The target was large ribosomal subunit protein eL31 from Nitrososphaerota.

Target sequence: MSQLRKEVTLNLREAYEAPKLRRAKRALNIIREKAARIAKTERVKISEELARFIFSRSIERPPRKVTVVVEKDEEGEAIVSLGGEVAAEQGADQ

Starting minibinder sequence: DQFETVELLEFYMDIFADRVEASPEPDSKATKRAISEEVLAEARENTDNKRVIELLEENFDLILSQ

Here is the predicted structure of the unmutated complex.
Amino acid sequence: MSQLRKEVTLNLREAYEAPKLRRAKRALNIIREKAARIAKTERVKISEELARFIFSRSIERPPRKVTVVVEKDEEGEAIVSLGGEVAAEQGADQ
Amino acid sequence: DQFETVELLEFYMDIFADRVEASPEPDSKATKRAISEEVLAEARENTDNKRVIELLEENFDLILSQ
Repeated sequence: MSQLRKEVTLNLREAYEAPKLRRAKRALNIIREKAARIAKTERVKISEELARFIFSRSIERPPRKVTVVVEKDEEGEAIVSLGGEVAAEQGADQ
Repeated sequence: DQFETVELLEFYMDIFADRVEASPEPDSKATKRAISEEVLAEARENTDNKRVIELLEENFDLILSQ
């Protein structure tokens, strides 16, 4: 049928340009934008587990990179979830 | 329905951030606590989604512990 699963590591550093309390949401929006391009669809849904991961580390310090799985459901919507192993945060680097 | 949960979480967290940023003391823990209590009360009144409430409580506890 179609590509149903792609695992990719996304750079979220742009989220830090947002005000502190908006950074986690900016990170989710970056994930949505990149997943939409990967899945070639406008409809992107974020899994609860992924959202929890982005918000629970620190709302002001989301992870700078995240490995996710982008899948398509039967309706053609993109579903984005945490990748197989969550990459260690590399917050000390550039 | 997990996807609706994520959207509601983002919605209420935006309201929280809007009110904190509009307050006279946005860095004050007392201000953040008061606003978080307002946002939780509003969420409890406007949705039956218990998962959203749990996630909001977790996030506000984290914010207030920092």

All structures and changes in binding described here were predicted, not measured.

## Round 1: F3->L and Q66->F

Binder F3, in helix 1, lay against target K45, I46, S47 and I79, while the terminal Q66 grazed target R57 and S58. With both mutations, predicted binding was reduced relative to the starting design, which remained the baseline. L3 only brushed K45, F66 had no lasting contact, and binder Q2 lost its hold on target S47 and E48. Leucine may have been too small to replace the ring.

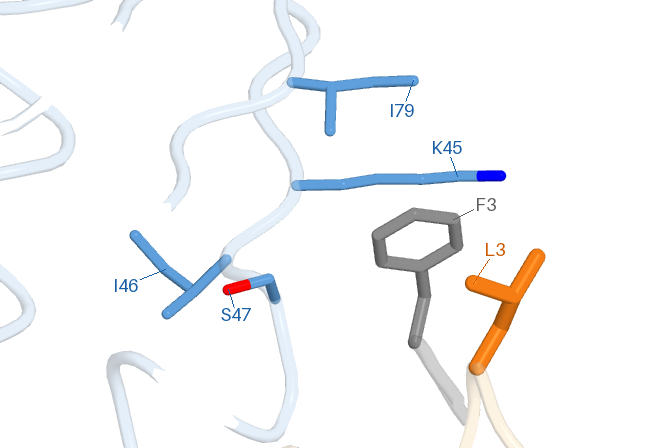
F3->L is shown with the old side chain in gray, the new one in orange, and target K45, I46, S47 and I79 in blue. Only one of the repeated predictions is pictured each time, with dashes for its possible hydrogen bonds; the discussion ignores those that don't recur across predictions.

## Round 2: L62->I

L62, in binder helix 3, rested on the target loop residue S56. Predicted binding was essentially unchanged, and the mutation was not kept. Isoleucine, similar in size and hydrophobicity, made the same contact.

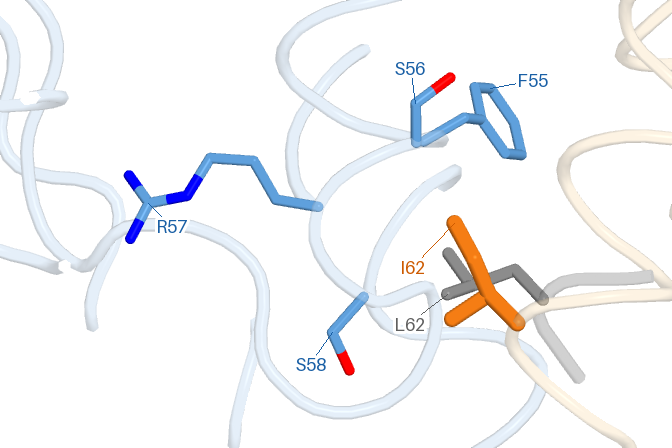
L62->I is shown beside target F55, S56, R57 and S58.

## Round 3: F3->Q and L55->Q

Binder F3 covered the target patch around I46, and L55 in helix 3 lay against target E48 and R52. The variant was expected to be a weaker binder. Q3 still touched target K45 and hydrogen-bonded to the I46 backbone, while Q55 hydrogen-bonded to R52. These bonds probably did not repay the loss of nonpolar packing.

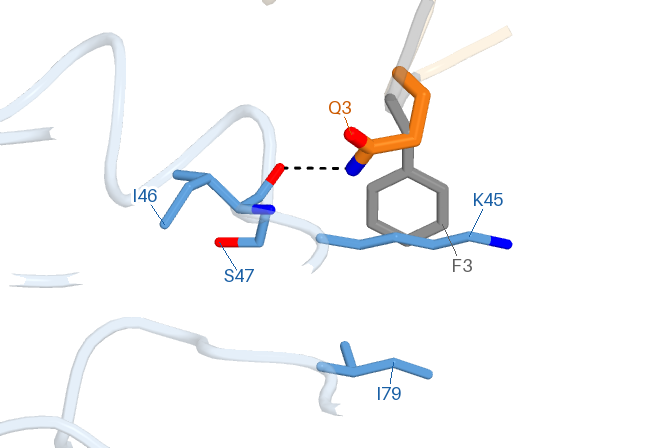
F3->Q is shown with target K45, I46, S47 and I79.

## Round 4: E21->W and Q66->W

E21, in binder helix 1, formed a salt bridge with target R22, and Q66 skimmed target R57 and S58. By the model, this design was less likely to bind. Neither tryptophan settled against the target, so a charge pair was apparently given up for nothing.

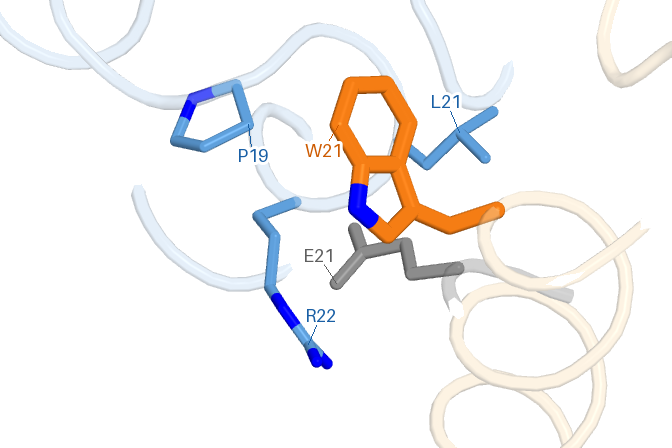
E21->W is shown near target P19, L21 and R22.

## Round 5: E10->N and V20->F

In binder helix 1, E10 touched target L28 and paired with R32, while V20 met target L21. The mutations reduced predicted binding. F20 still met L21, but the shorter, neutral N10 only grazed target K25, L28 and F55. The lost salt bridge was a plausible cause, though not an isolated one.

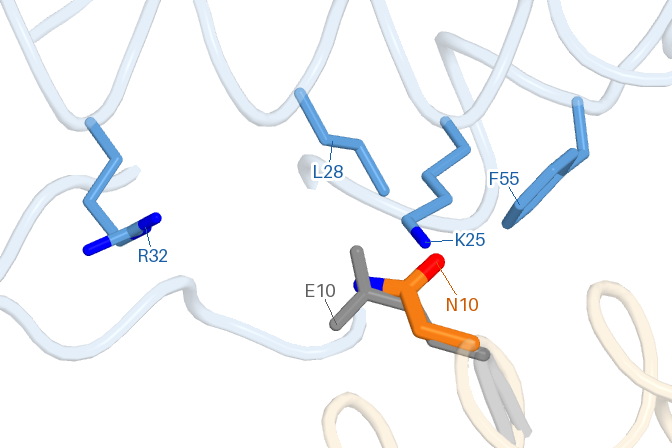
E10->N is shown among target K25, L28, R32 and F55.

## Round 6: A17->I and A41->E

Binder A17, in helix 1, sat against target L21 and R22, whereas A41 in helix 2 had no persistent target contact. Predicted binding improved, and both mutations entered the baseline. I17 kept the same partners, and E41 stayed off the interface. Target R22 gained packing from binder E21 but lost its salt bridge to binder D14. The larger isoleucine may have filled the space better, although a contribution from E41 could not be excluded.

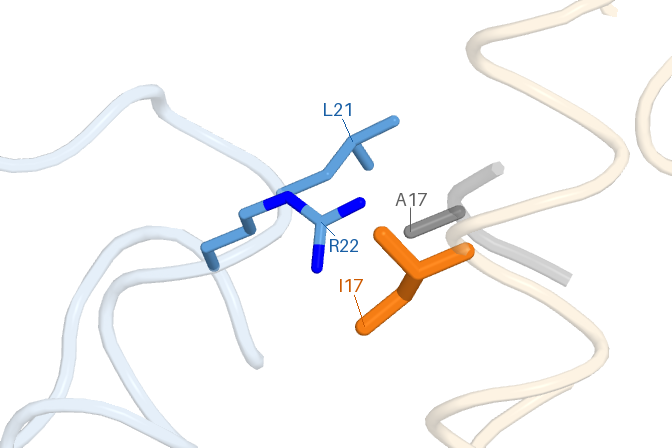
A17->I is shown against target L21 and R22.

## Round 7: Q2->E and L62->T

Q2, in binder helix 1, touched target S47 and hydrogen-bonded to the E48 backbone, and L62 rested on target S56. A weaker binder was predicted. E2 preserved its contacts and binder E58 and N59 gained hydrogen bonds to S56, but T62 only skimmed the loop. Lost hydrophobic bulk, or added negative charge near target E48 and E49, could have been responsible.

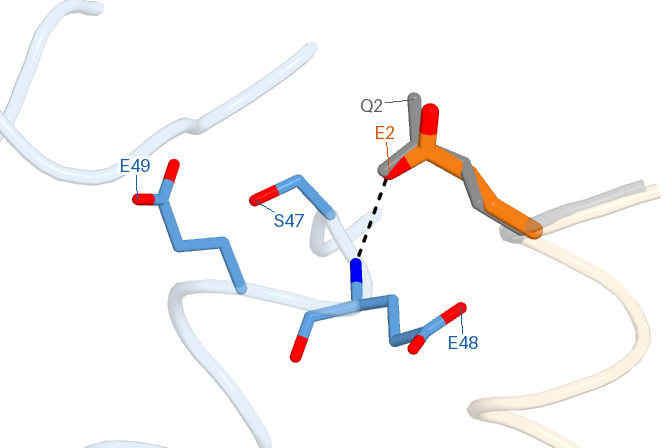
Q2->E is shown with target S47, E48 and E49.

## Round 8: Q2->L and K32->Y

Binder Q2 held target S47 and the E48 backbone, while K32 in helix 2 lightly touched target E60. Predicted binding was greatly reduced. Y32 hydrogen-bonded to E60, but L2 only brushed E48, and binder F3 lost contact with S47. Leucine's side chain cannot form hydrogen bonds, which may have loosened this end of helix 1.

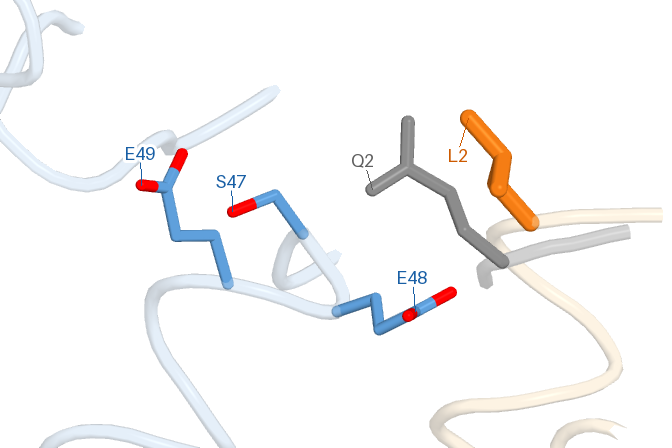
Q2->L is shown beside target S47, E48 and E49.

## Round 9: T5->G

T5, in binder helix 1, made only marginal contact with target E48. The mutant was much less likely to bind, by the model. G5 had no stable contact, binder Q2 lost its packing and hydrogen bond, and binder L55 parted from target R52. Glycine favors helices poorly, so it probably unsettled the structure positioning these residues.

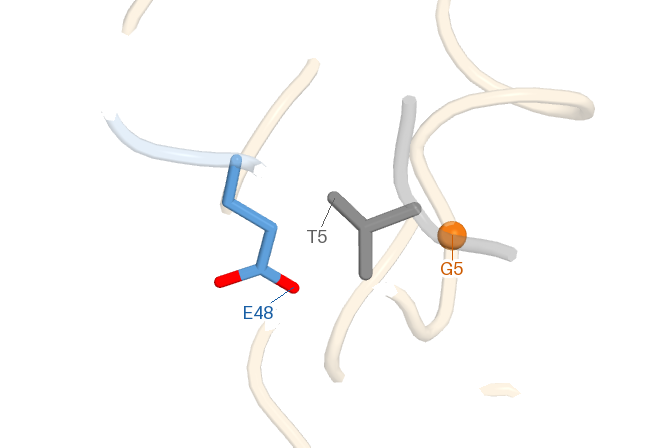
T5->G is shown near target E48.

## Round 10: F3->M and D27->Q

Binder F3 lay across target K45, I46, S47 and I79, while D27, in a binder loop, had no regular target contact. This variant was expected to be a far weaker binder. It could not be placed reliably on the target, so no contacts could explain the result. Loss of the ring was a possible cause.

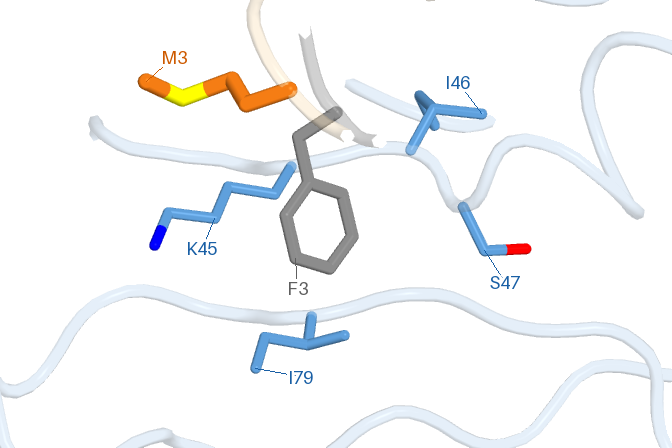
F3->M is shown with target K45, I46, S47 and I79.

## Round 11: F3->W

Binder F3, on that same patch, was next mutated alone. Predicted binding was reduced. W3 reached the same target residues, so the contacts gave no explanation, though the bulkier indole may have fitted less comfortably.

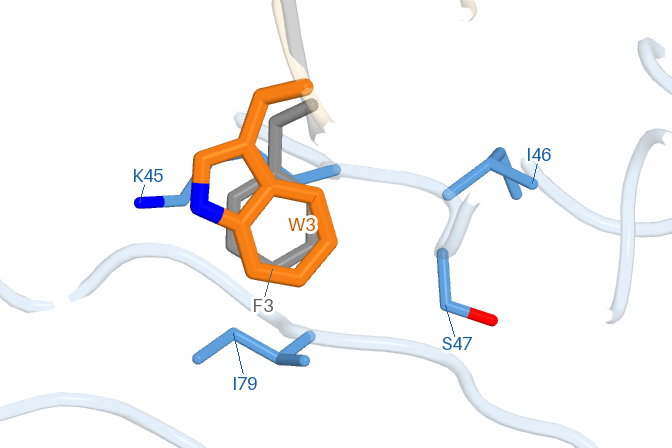
F3->W is shown against target K45, I46, S47 and I79.

## Round 12: L62->I

Binder L62 still rested on target S56, now in a baseline carrying I17 and E41. This time predicted binding improved, and I62 was carried forward. It also touched S56, so the contacts did not explain the difference from round 2. The benefit may have depended on the surrounding sequence.

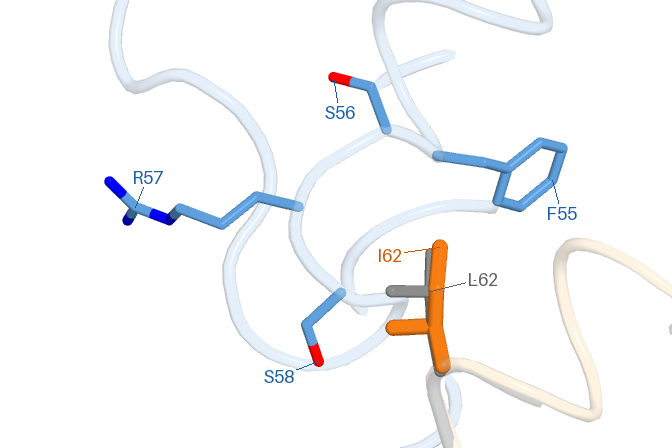
L62->I is shown with target F55, S56, R57 and S58.

## Round 13: N59->M and I62->T

In binder helix 3, N59 lay against target F55 and I62 against target S56. The model made this design less likely to bind. M59 retained F55, but T62 scarcely reached S56. As in round 7, threonine may have been too small or polar, although it was never tested alone.

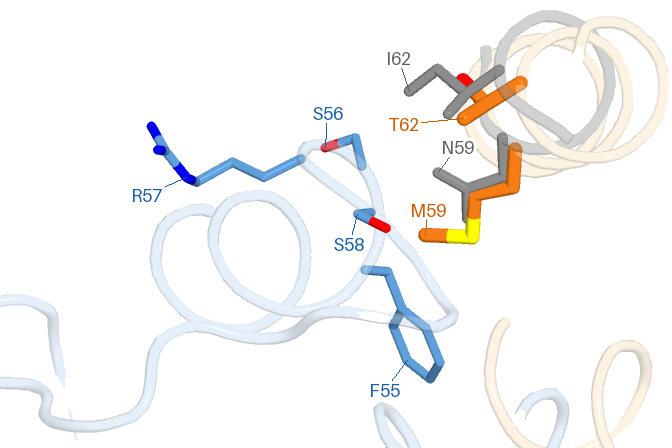
N59->M and I62->T are shown beside target F55, S56, R57 and S58.

## Round 14: V6->I and D18->S

In binder helix 1, V6 nestled among target I46, E48 and A51, and D18 formed a salt bridge with target R22. Predicted binding was sharply reduced. I6 kept its neighbors, but S18 only grazed R22, and binder L9 lost contact with target F55. Crowding at position 6, the missing charge pair, or both may have contributed.

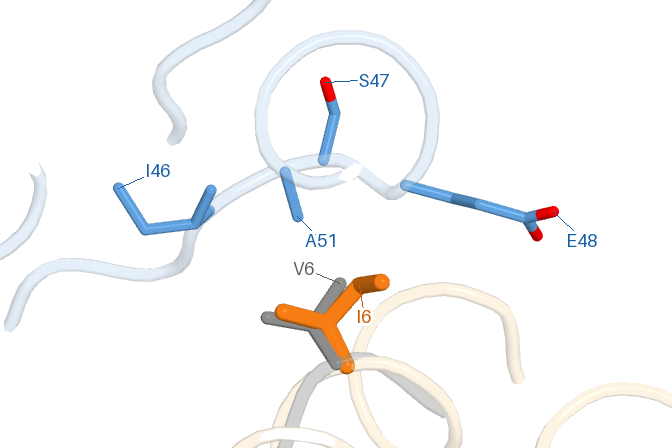
V6->I is shown among target I46, S47, E48 and A51.

## Round 15: R51->H and Q66->D

R51, in binder helix 3, formed a salt bridge with target E48 while lying near the like-charged target R52. Binder Q66 now hydrogen-bonded to target S58. The variant was expected to be a weaker binder. H51 exchanged the salt bridge for a hydrogen bond, and D66 kept its bond but placed negative charge near target E60. Either electrostatic change could have been costly.

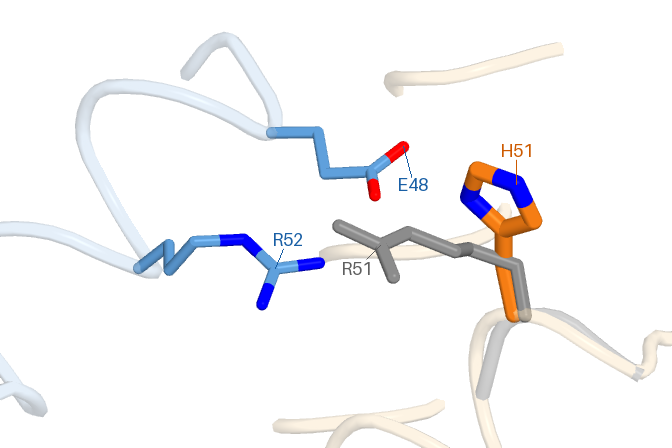
R51->H is shown with target E48 and R52.

## Round 16: F3->Y and I63->L

Binder F3 covered target K45, I46, S47 and I79, and I63 in helix 3 touched target I59. Together the mutations improved predicted binding, and both were kept. Y3 preserved the ring's contacts, L63 reached target L21 and E60 as well as I59, and binder I62 now met target S58. Broader packing by helix 3 was a likely reason, but the two mutations were not separated.

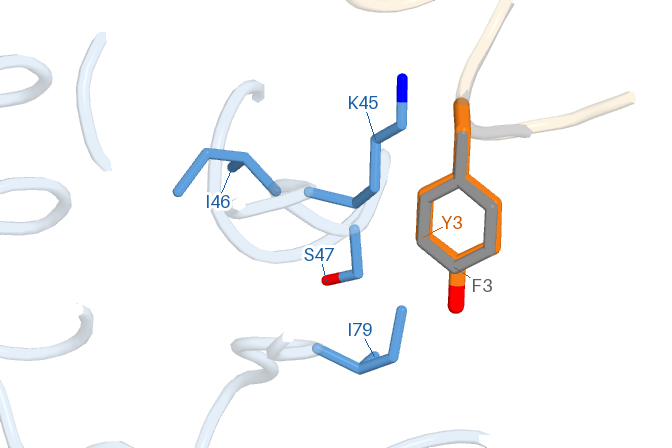
F3->Y is shown against target K45, I46, S47 and I79.

## The resulting design

The best design carried F3->Y, A17->I, A41->E, L62->I and I63->L. Its interface was confidently modelled, and it was expected to be a far stronger binder than the starting design.

Final sequence: DQYETVELLEFYMDIFIDRVEASPEPDSKATKRAISEEVLEEARENTDNKRVIELLEENFDILLSQ

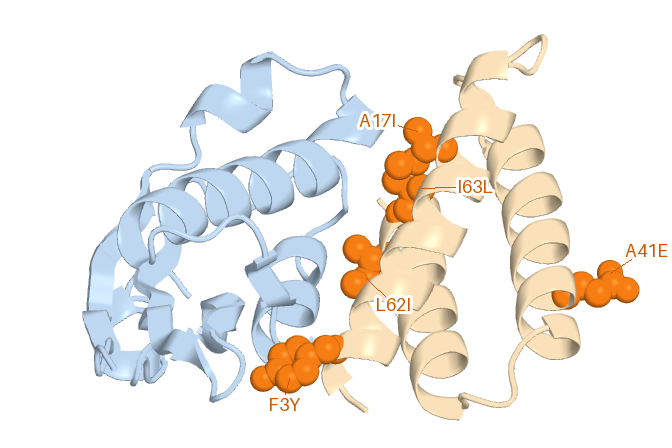
The final complex is shown with the target in pale blue, the binder in pale orange, and side chains that differ from the start as orange spheres.

## What the predictions favored

Binder helices 1 and 3 carried most of the interface. At the start of helix 1, the predictions favored a neutral, hydrogen-bonding glutamine at position 2, phenylalanine or tyrosine at 3 against the target's strands, and a compact valine at 6. Aliphatic side chains suited positions 17 and 63, around target L21 and I59, and isoleucine suited position 62 beside the target loop.

Charge pairs accompanied this packing. Acidic binder E10, D14, D18, E21 and E58 faced the basic target residues R22, K25, R32 and R52, while binder R51 and K32 paired with target E48 and E60.

The predictions disfavored glycine at binder position 5 and tryptophan at 3, each tested alone. Less certainly, because the mutations came in pairs, they also disfavored nonaromatic residues at 3, glutamate or leucine at 2, threonine at 62, and removing the salt bridges at 10, 18, 21 or 51.